User: What surface does the binder cover on this bacterial MarR-type helix-turn-helix protein?
Target: MRKSRRTPAGDALTNLMLDLFRLNSLLLTAGDRLVAPLGLTSARWQILGAIVQVERPQPVAWLARDLGGNRQNVQRIVNDLHAEGLVAFEANPHHRRAQLVVLTDKGRRAFDAAMALQMPWVNSLSEGLAVKDLQTVHRIVAALRTKLESDVEAQT
Starting binder: SDERSFFSFFRELRKLLRAFLRYLIRDFAGDNEEDRRELREMLRQFDDSDFDHFDFPYDRLRDIIERQ

A model of the two together, with the target as the first chain:
Amino acid sequence: MRKSRRTPAGDALTNLMLDLFRLNSLLLTAGDRLVAPLGLTSARWQILGAIVQVERPQPVAWLARDLGGNRQNVQRIVNDLHAEGLVAFEANPHHRRAQLVVLTDKGRRAFDAAMALQMPWVNSLSEGLAVKDLQTVHRIVAALRTKLESDVEAQT
Amino acid sequence: SDERSFFSFFRELRKLLRAFLRYLIRDFAGDNEEDRRELREMLRQFDDSDFDHFDFPYDRLRDIIERQ
Repeated sequence: MRKSRRTPAGDALTNLMLDLFRLNSLLLTAGDRLVAPLGLTSARWQILGAIVQVERPQPVAWLARDLGGNRQNVQRIVNDLHAEGLVAFEANPHHRRAQLVVLTDKGRRAFDAAMALQMPWVNSLSEGLAVKDLQTVHRIVAALRTKLESDVEAQT
Repeated sequence: SDERSFFSFFRELRKLLRAFLRYLIRDFAGDNEEDRRELREMLRQFDDSDFDHFDFPYDRLRDIIERQ
């Protein structure tokens, strides 16, 4: 099989993707350290954030899809949060087996405390970075994700 | 809001990285079955991470990509 040589853009994309894997790990580690005093991790924090952001309560399956995560793992984390009193389950009038996930008062306070820590952290991390550059990176990440997801769908 | 933007970026980044690993497994499906197996294991670990830190094998991924 003959291999094609990568174009300069292809080389740049390859390096970018490798850097994004490293960045992802660093951000999750930093998040873990930031919110550990609150009894949270990056994963628990993101799940609380997903619950907060919905206009109305949603079941675990919805939250997992929104997060791009494994349903079984998200269920396990939600169960842990429930055991710690940070979330509660409410009856779902549309689906008796798919309970709705809501924050408790304790969960709301924990999330608000995490966001209070996040604000100075991201302000410091963004020092020296131009807003236009950050917006460009955000657009590129979204565009690449769309291209890759469309390519996978077309080939299945 | 800053809150929505912060979590949106994590979701987009996670989805991108997963899609890239799936792409590598499919297109790297050439002759190196050991590399394909390693990429499948990386995807499995990535999916099982629960959006938390795990020791992603960055150097191993780099080596596989550079052999193309």

Advisor: It covers a largely helical surface. The binder's first helix runs from target Trp45 and Phe111 past Leu20 and Phe21 to Leu148. Its second loop lies near target Ala43, and its third helix rests on target Leu18. All structures and binding effects here are computed predictions, not measurements.

User: Does the binder mutant F7W/R11K/E12Q/F46Y bind less well than the starting sequence?

Advisor: Yes, less well, by prediction. In the first helix, binder Trp7 loses phenylalanine's contacts with target Gly49 and Met115, and neutral Gln12 gives up the salt bridge to target Arg145. Either could matter, whereas Lys11 preserves arginine's interactions.

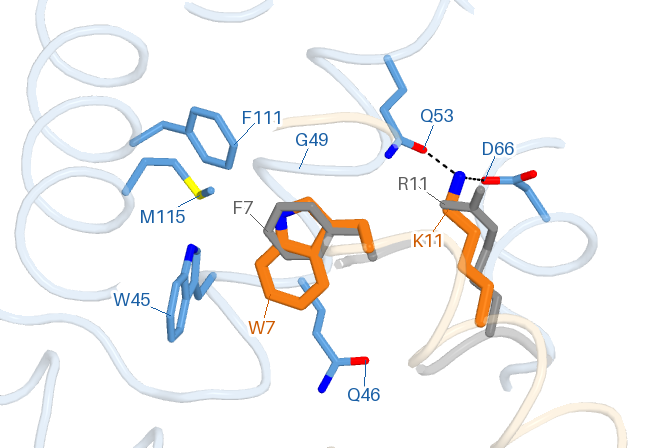
F7W and R11K near target Trp45, Gly49, Asp66 and Met115, with old side chains gray, new ones orange and target residues blue. In every panel, a dashed line is a polar contact in that particular model; only those that persist from model to model count as bonds in the text.

User: What is the expected outcome of E3H/L17N/F20Y/D52N?

Advisor: Probably unchanged binding. Binder His3 keeps glutamate's packing against target Phe111 and Met115. Binder Asn17 trades some packing for a hydrogen bond to the target's Leu20 backbone, which may compensate. The starting binder remains the parent sequence.

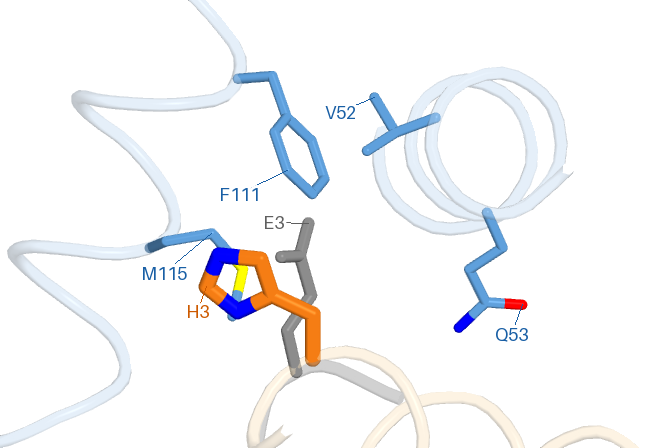
E3H beside target Gln53, Phe111 and Met115.

User: Is F20Y/R26Q/F56V/R62E harmful or helpful?

Advisor: Neither; it is predicted to be roughly neutral. Binder Tyr20 covers target Met17, Phe21 and Leu148 as phenylalanine does, suggesting room for a hydroxyl. The smaller binder Val56 still reaches target Phe21, while Gln26 loses a hydrogen bond to target Gln155.

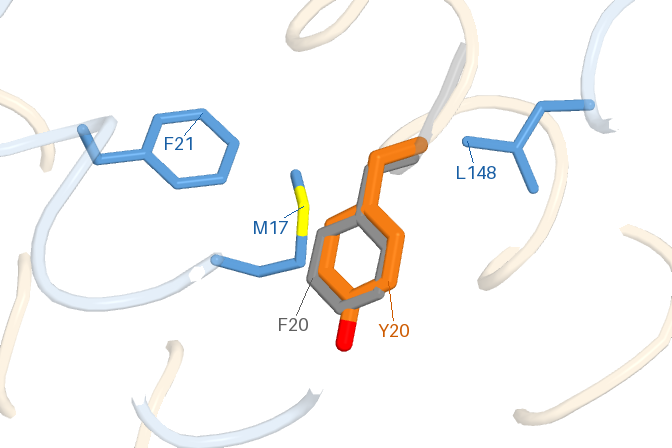
F20Y among target Met17, Phe21 and Leu148.

User: Does E3F/A19F/D52N/Y58A bind less well than the parent sequence?

Advisor: Yes, weaker binding is predicted. Binder Phe3 adds packing, but Ala58 in the third helix no longer reaches target Leu18. The binder's Arg14 and Arg18 also lose hydrogen bonds to the target, so the cost may be spread out.

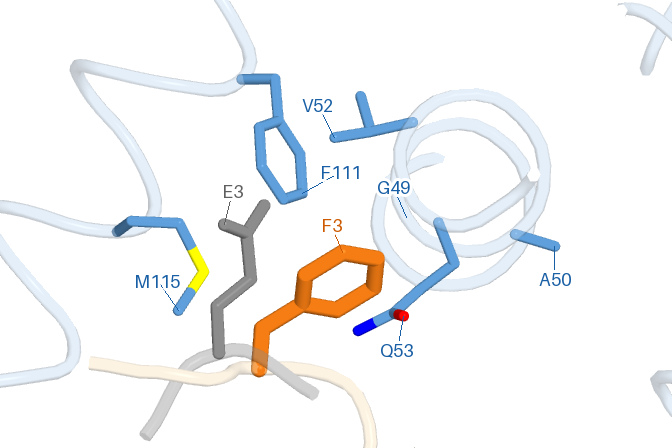
E3F near target Val52, Gln53, Phe111 and Met115.

User: What should we expect from F6Y/F20Y/R37E/H53A?

Advisor: Probably improved binding, making this the new parent sequence. In the binder's loop, Ala53 replaces a hydrogen bond to target Thr29 with packing on Leu28 and Thr29, which suits a small nonpolar group. Binder Tyr6 stays on target Trp45 but leaves Trp121, Tyr20 keeps its contacts, and Glu37 has no lasting ones. No single mutation can take the credit.

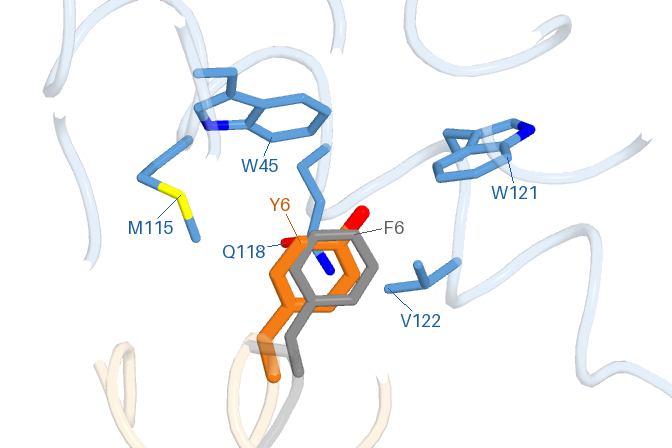
F6Y near target Trp45, Gln118 and Trp121.

User: Does Y6L/F9M/R11F/D50N harm or help the complex?

Advisor: It is predicted to harm it. Binder Leu6 loses the ring's packing on target Trp45, and Met9 loses target Val141. Binder Phe11 rests against the target but cannot reproduce arginine's polar bonds to Gln53 and Asp66.

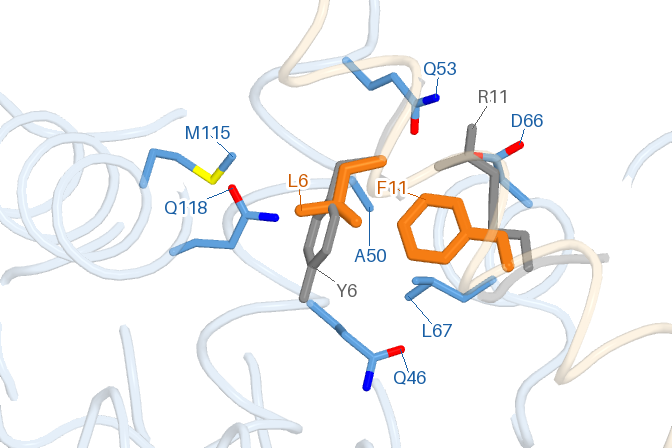
R11F and Y6L near target Gln53, Asp66, Leu67 and Gln118.

User: Is R4E/F9I/R11Y/R26E a weaker binder than the parent sequence?

Advisor: Yes, according to the prediction. Binder Ile9 only grazes target His138, whereas phenylalanine packs against both His138 and Val141, so ring size may matter. Binder Tyr11 exchanges its salt bridge for hydrogen bonds to the target backbone at Gln46 and Ala50.

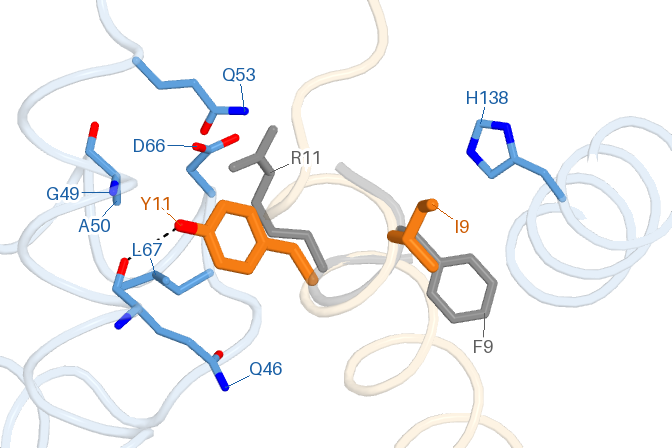
R11Y and F9I near target Gln46, Ala50, Asp66 and His138.

User: What is the expected outcome of R4Y/R14S/L17S/F54Q?

Advisor: Probably greatly diminished binding. Two central residues of the first helix shrink: binder Ser14 loses arginine's hydrogen bond to the target's Gly68 backbone, and Ser17 loses packing on target Leu20 and Asn24. Since asparagine is tolerated at 17 in another mutant, losing leucine may not explain everything.

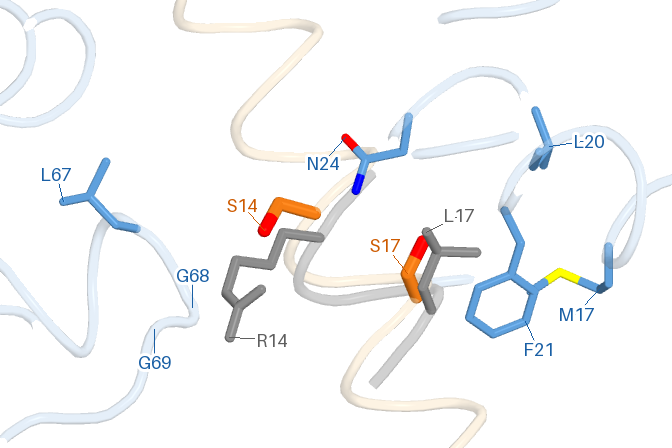
L17S and R14S near target Leu20, Phe21, Asn24 and Gly68.

User: Is E3R/E12A/R22H/D48Q harmful or helpful?

Advisor: Harmful, in the model. Binder Arg3 swaps a salt bridge with target Arg108 for one with Asp112. Binder Ala12 loses both packing and charge pairing with target Arg145, a plausible cost that echoes the mutant containing E12Q.

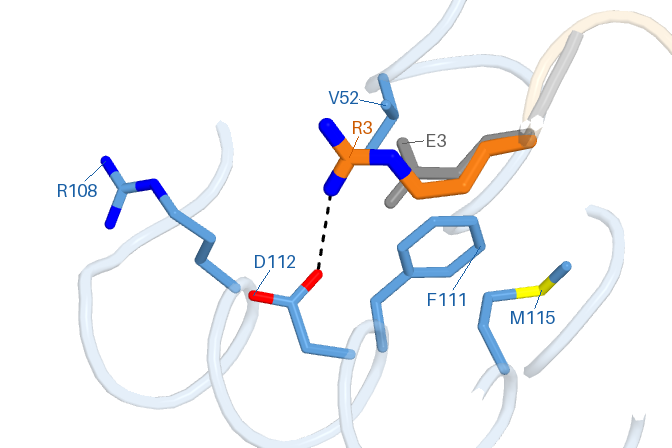
E3R near target Arg108, Phe111 and Asp112.

User: Does F9A/R11Y/A53I/L61Y bind less well than the parent sequence?

Advisor: Yes, far less well, by prediction. Binder Ala9 is too short to hold target His138 and Val141, and Tyr11 again drops the salt bridge. The bulkier binder Ile53 and Tyr61 lose target Leu28 and Phe21 respectively, perhaps through poor fit.

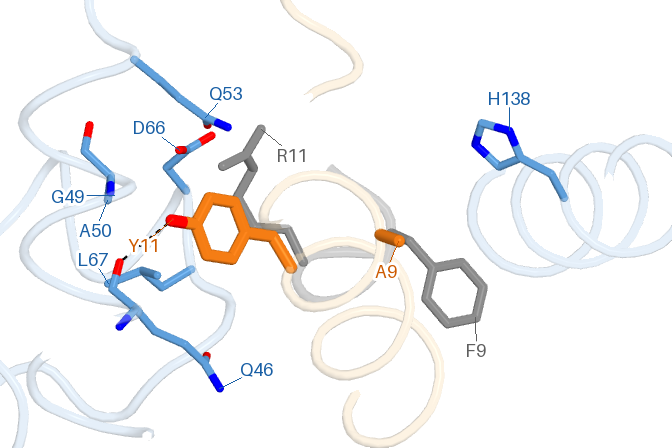
R11Y and F9A near target Ala50, Asp66, Leu67 and His138.

User: What is expected of F51L/D52E?

Advisor: Probably improved binding, and it becomes the parent sequence. Binder Leu51 keeps target Ala43 and Leu67, exchanges other contacts for Ile47, and forms a backbone hydrogen bond to Gln46. Neighboring binder Asp50 gains a bond to the target's Asn70 backbone. With Glu52 making little contact, leucine may let the loop settle better, though the two mutations are not separated.

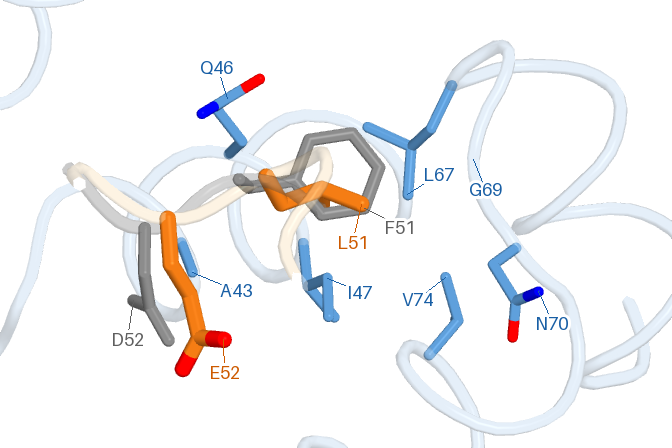
F51L and D52E near target Ala43, Gln46, Ile47 and Asn70.

User: Does L16K/S49T/F54L/L61D harm or help?

Advisor: It is predicted to be very harmful, and no reliable bound arrangement emerges. In the parent sequence, binder Leu16 packs against target Met17, Val141 and Leu144, and Leu61 against target Leu18 and Phe21. Burying charges in these oily patches is probably costly, but there are no dependable new contacts to confirm that.

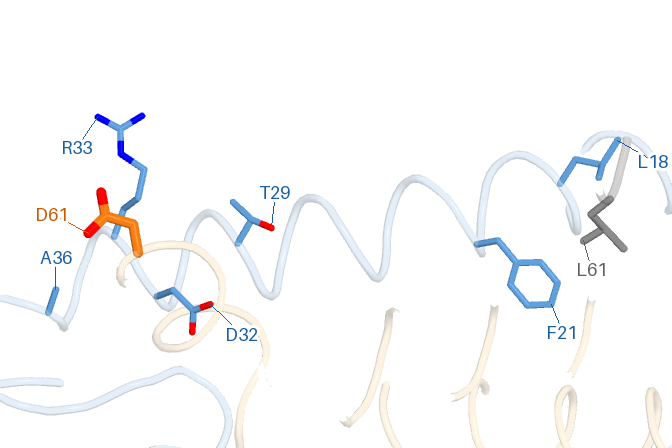
L61D near target Leu18 and Phe21, with the mutant superimposed on the parent sequence's pose.

User: Does F10L/A19D/D50S/Y58V bind less well than the parent sequence?

Advisor: No, it is predicted to bind better and takes over as the parent sequence. Binder Val58 packs on target Leu18, Phe21 and Arg22, where tyrosine meets only Arg22, so a compact hydrophobic group may fit better. Binder Ser50 preserves hydrogen bonds to target Asn70 and Asn73. Binder Leu10 stays on target Leu27 and Leu28, and Asp19 on Leu148. The gain belongs to the whole set.

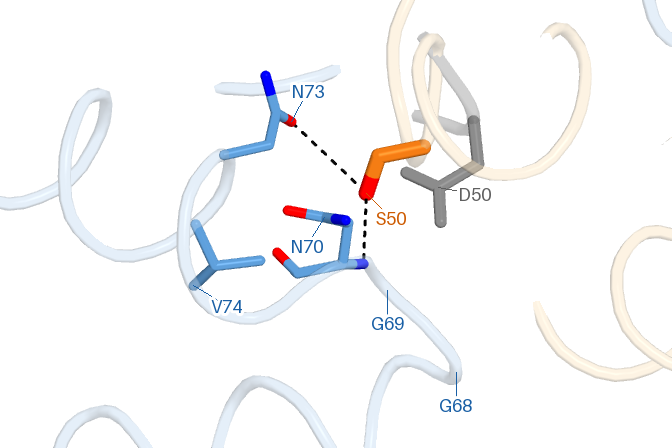
D50S beside target Gly69, Asn70 and Asn73.

User: What is the expected outcome of L10E/E52D/F54Y/F56E?

Advisor: Probably diminished binding. Binder Glu10 gives up leucine's packing on target Leu27 and Leu28, poor neighbors for a charge, and Glu56 puts another charge against target Phe21. The shorter binder Asp52 keeps its salt bridge to target Arg76 but loses a hydrogen bond to Asn73.

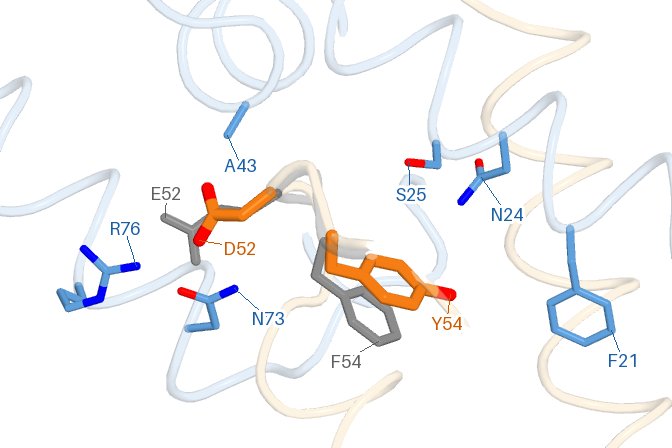
E52D and F54Y near target Ser25, Asn73 and Arg76.

User: Is E3Q/L13I harmful or helpful?

Advisor: Neither, by prediction. Binder Ile13 retains target Leu20 and Asn24 and adds Val141, as suits a similar hydrophobic side chain. Binder Gln3 loses target Phe111 but keeps Met115.

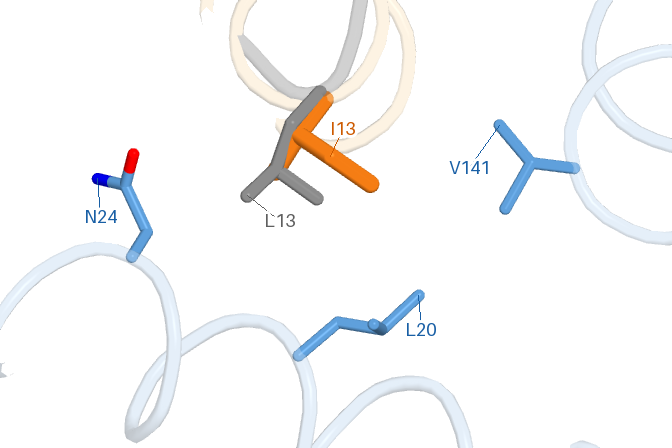
L13I among target Leu20, Asn24 and Val141.

User: Does E3F/R11G bind less well than the parent sequence?

Advisor: No, it is predicted to bind about as well. Binder Phe3 makes no lasting contact, and Gly11 loses arginine's hold on target Asp66. Binder Lys15 gains a bond to that residue's backbone, perhaps compensating. Arg11 therefore looks dispensable here, which cautions against blaming its loss for earlier declines.

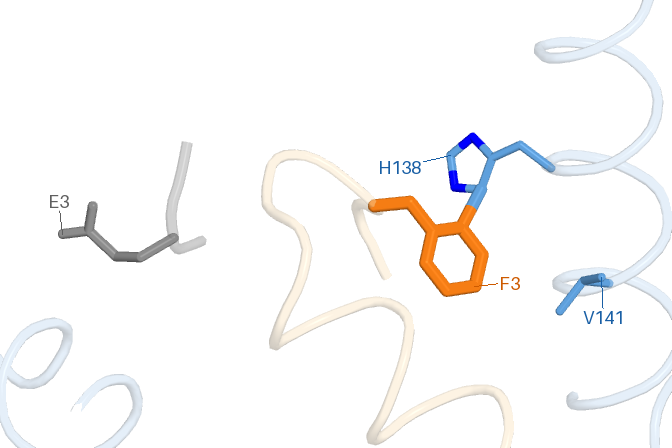
E3F with target His138 and Val141, the previous binder overlaid on the new pose.

User: What should we expect from K15M/R26E?

Advisor: Probably unchanged binding. Binder Met15 packs on target Gly68 and Arg145 as lysine does, suggesting that the long chain matters more than the charge. Binder Glu26 loses a salt bridge to target Asp151 but stays against Gln155.

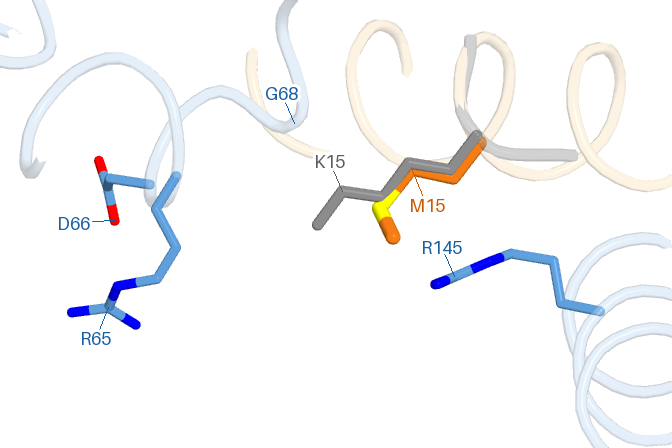
K15M near target Gly68 and Arg145.

User: Does E52K/D59E harm or help?

Advisor: Neither; the predicted effect is roughly neutral. Binder Glu59 maintains the salt bridge to target Arg22. Binder Lys52 turns attraction to target Arg76 into a like-charge encounter and loses the bond to Asn73. The contacts do not explain why this is tolerated.

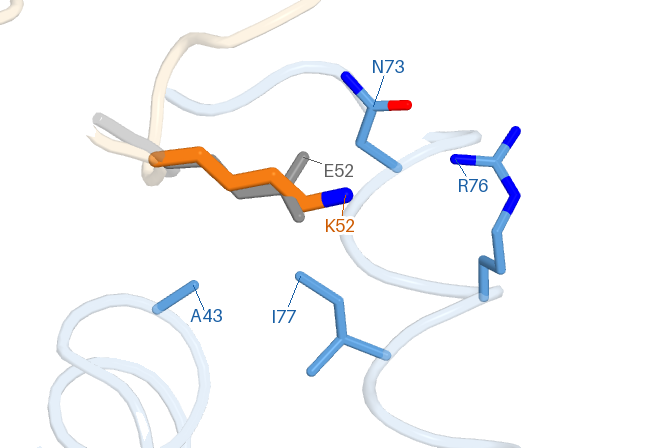
E52K near target Asn73 and Arg76.

User: Which design is best overall, and what does this target want?

Advisor: The best combines F6Y/F20Y/R37E/H53A, F51L/D52E and F10L/A19D/D50S/Y58V. It is predicted to bind far better than the start, with a confidently modelled interface.
Final binder: SDERSYFSFLRELRKLLRDYLRYLIRDFAGDNEEDREELREMLRQFDDSSLEAFDFPVDRLRDIIERQ

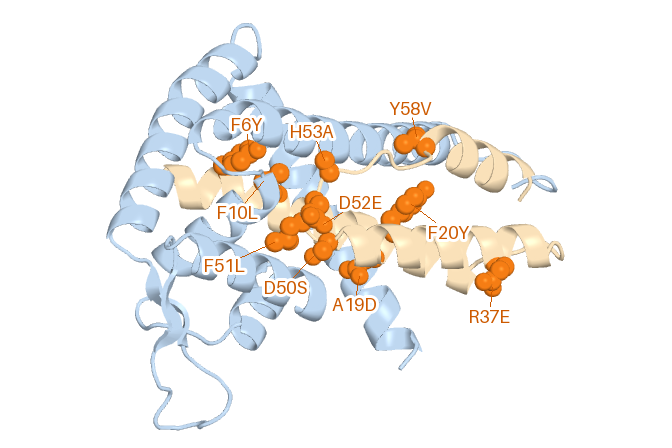
The final complex, with the target pale blue, the binder pale orange and side chains differing from the start as orange spheres.

The predictions favor a hydrophobic face on the binder's first helix: aromatics at 6 and 7 against target Trp45, phenylalanine at 9, and leucine-like residues at 10, 13 and 16 along the patch containing target Leu27, Leu20 and Met17. Around target Phe21 and Leu18, they favor binder Leu17, an aromatic at 20, Val58 and Leu61. In the loop, they favor a small hydrogen-bonding residue at 50, leucine at 51 and alanine at 53.

Among polar residues, binder Glu12, paired with target Arg145, and Arg14, bonded to target Gln46 and the Leu67 backbone, look worth keeping. Binder positions 3, 15, 26 and 52 are more forgiving.

The predictions argue against charges at binder positions 10, 16 and 61, smaller side chains at 9 and 14, and aromatics at 11, although each appears only alongside other mutations.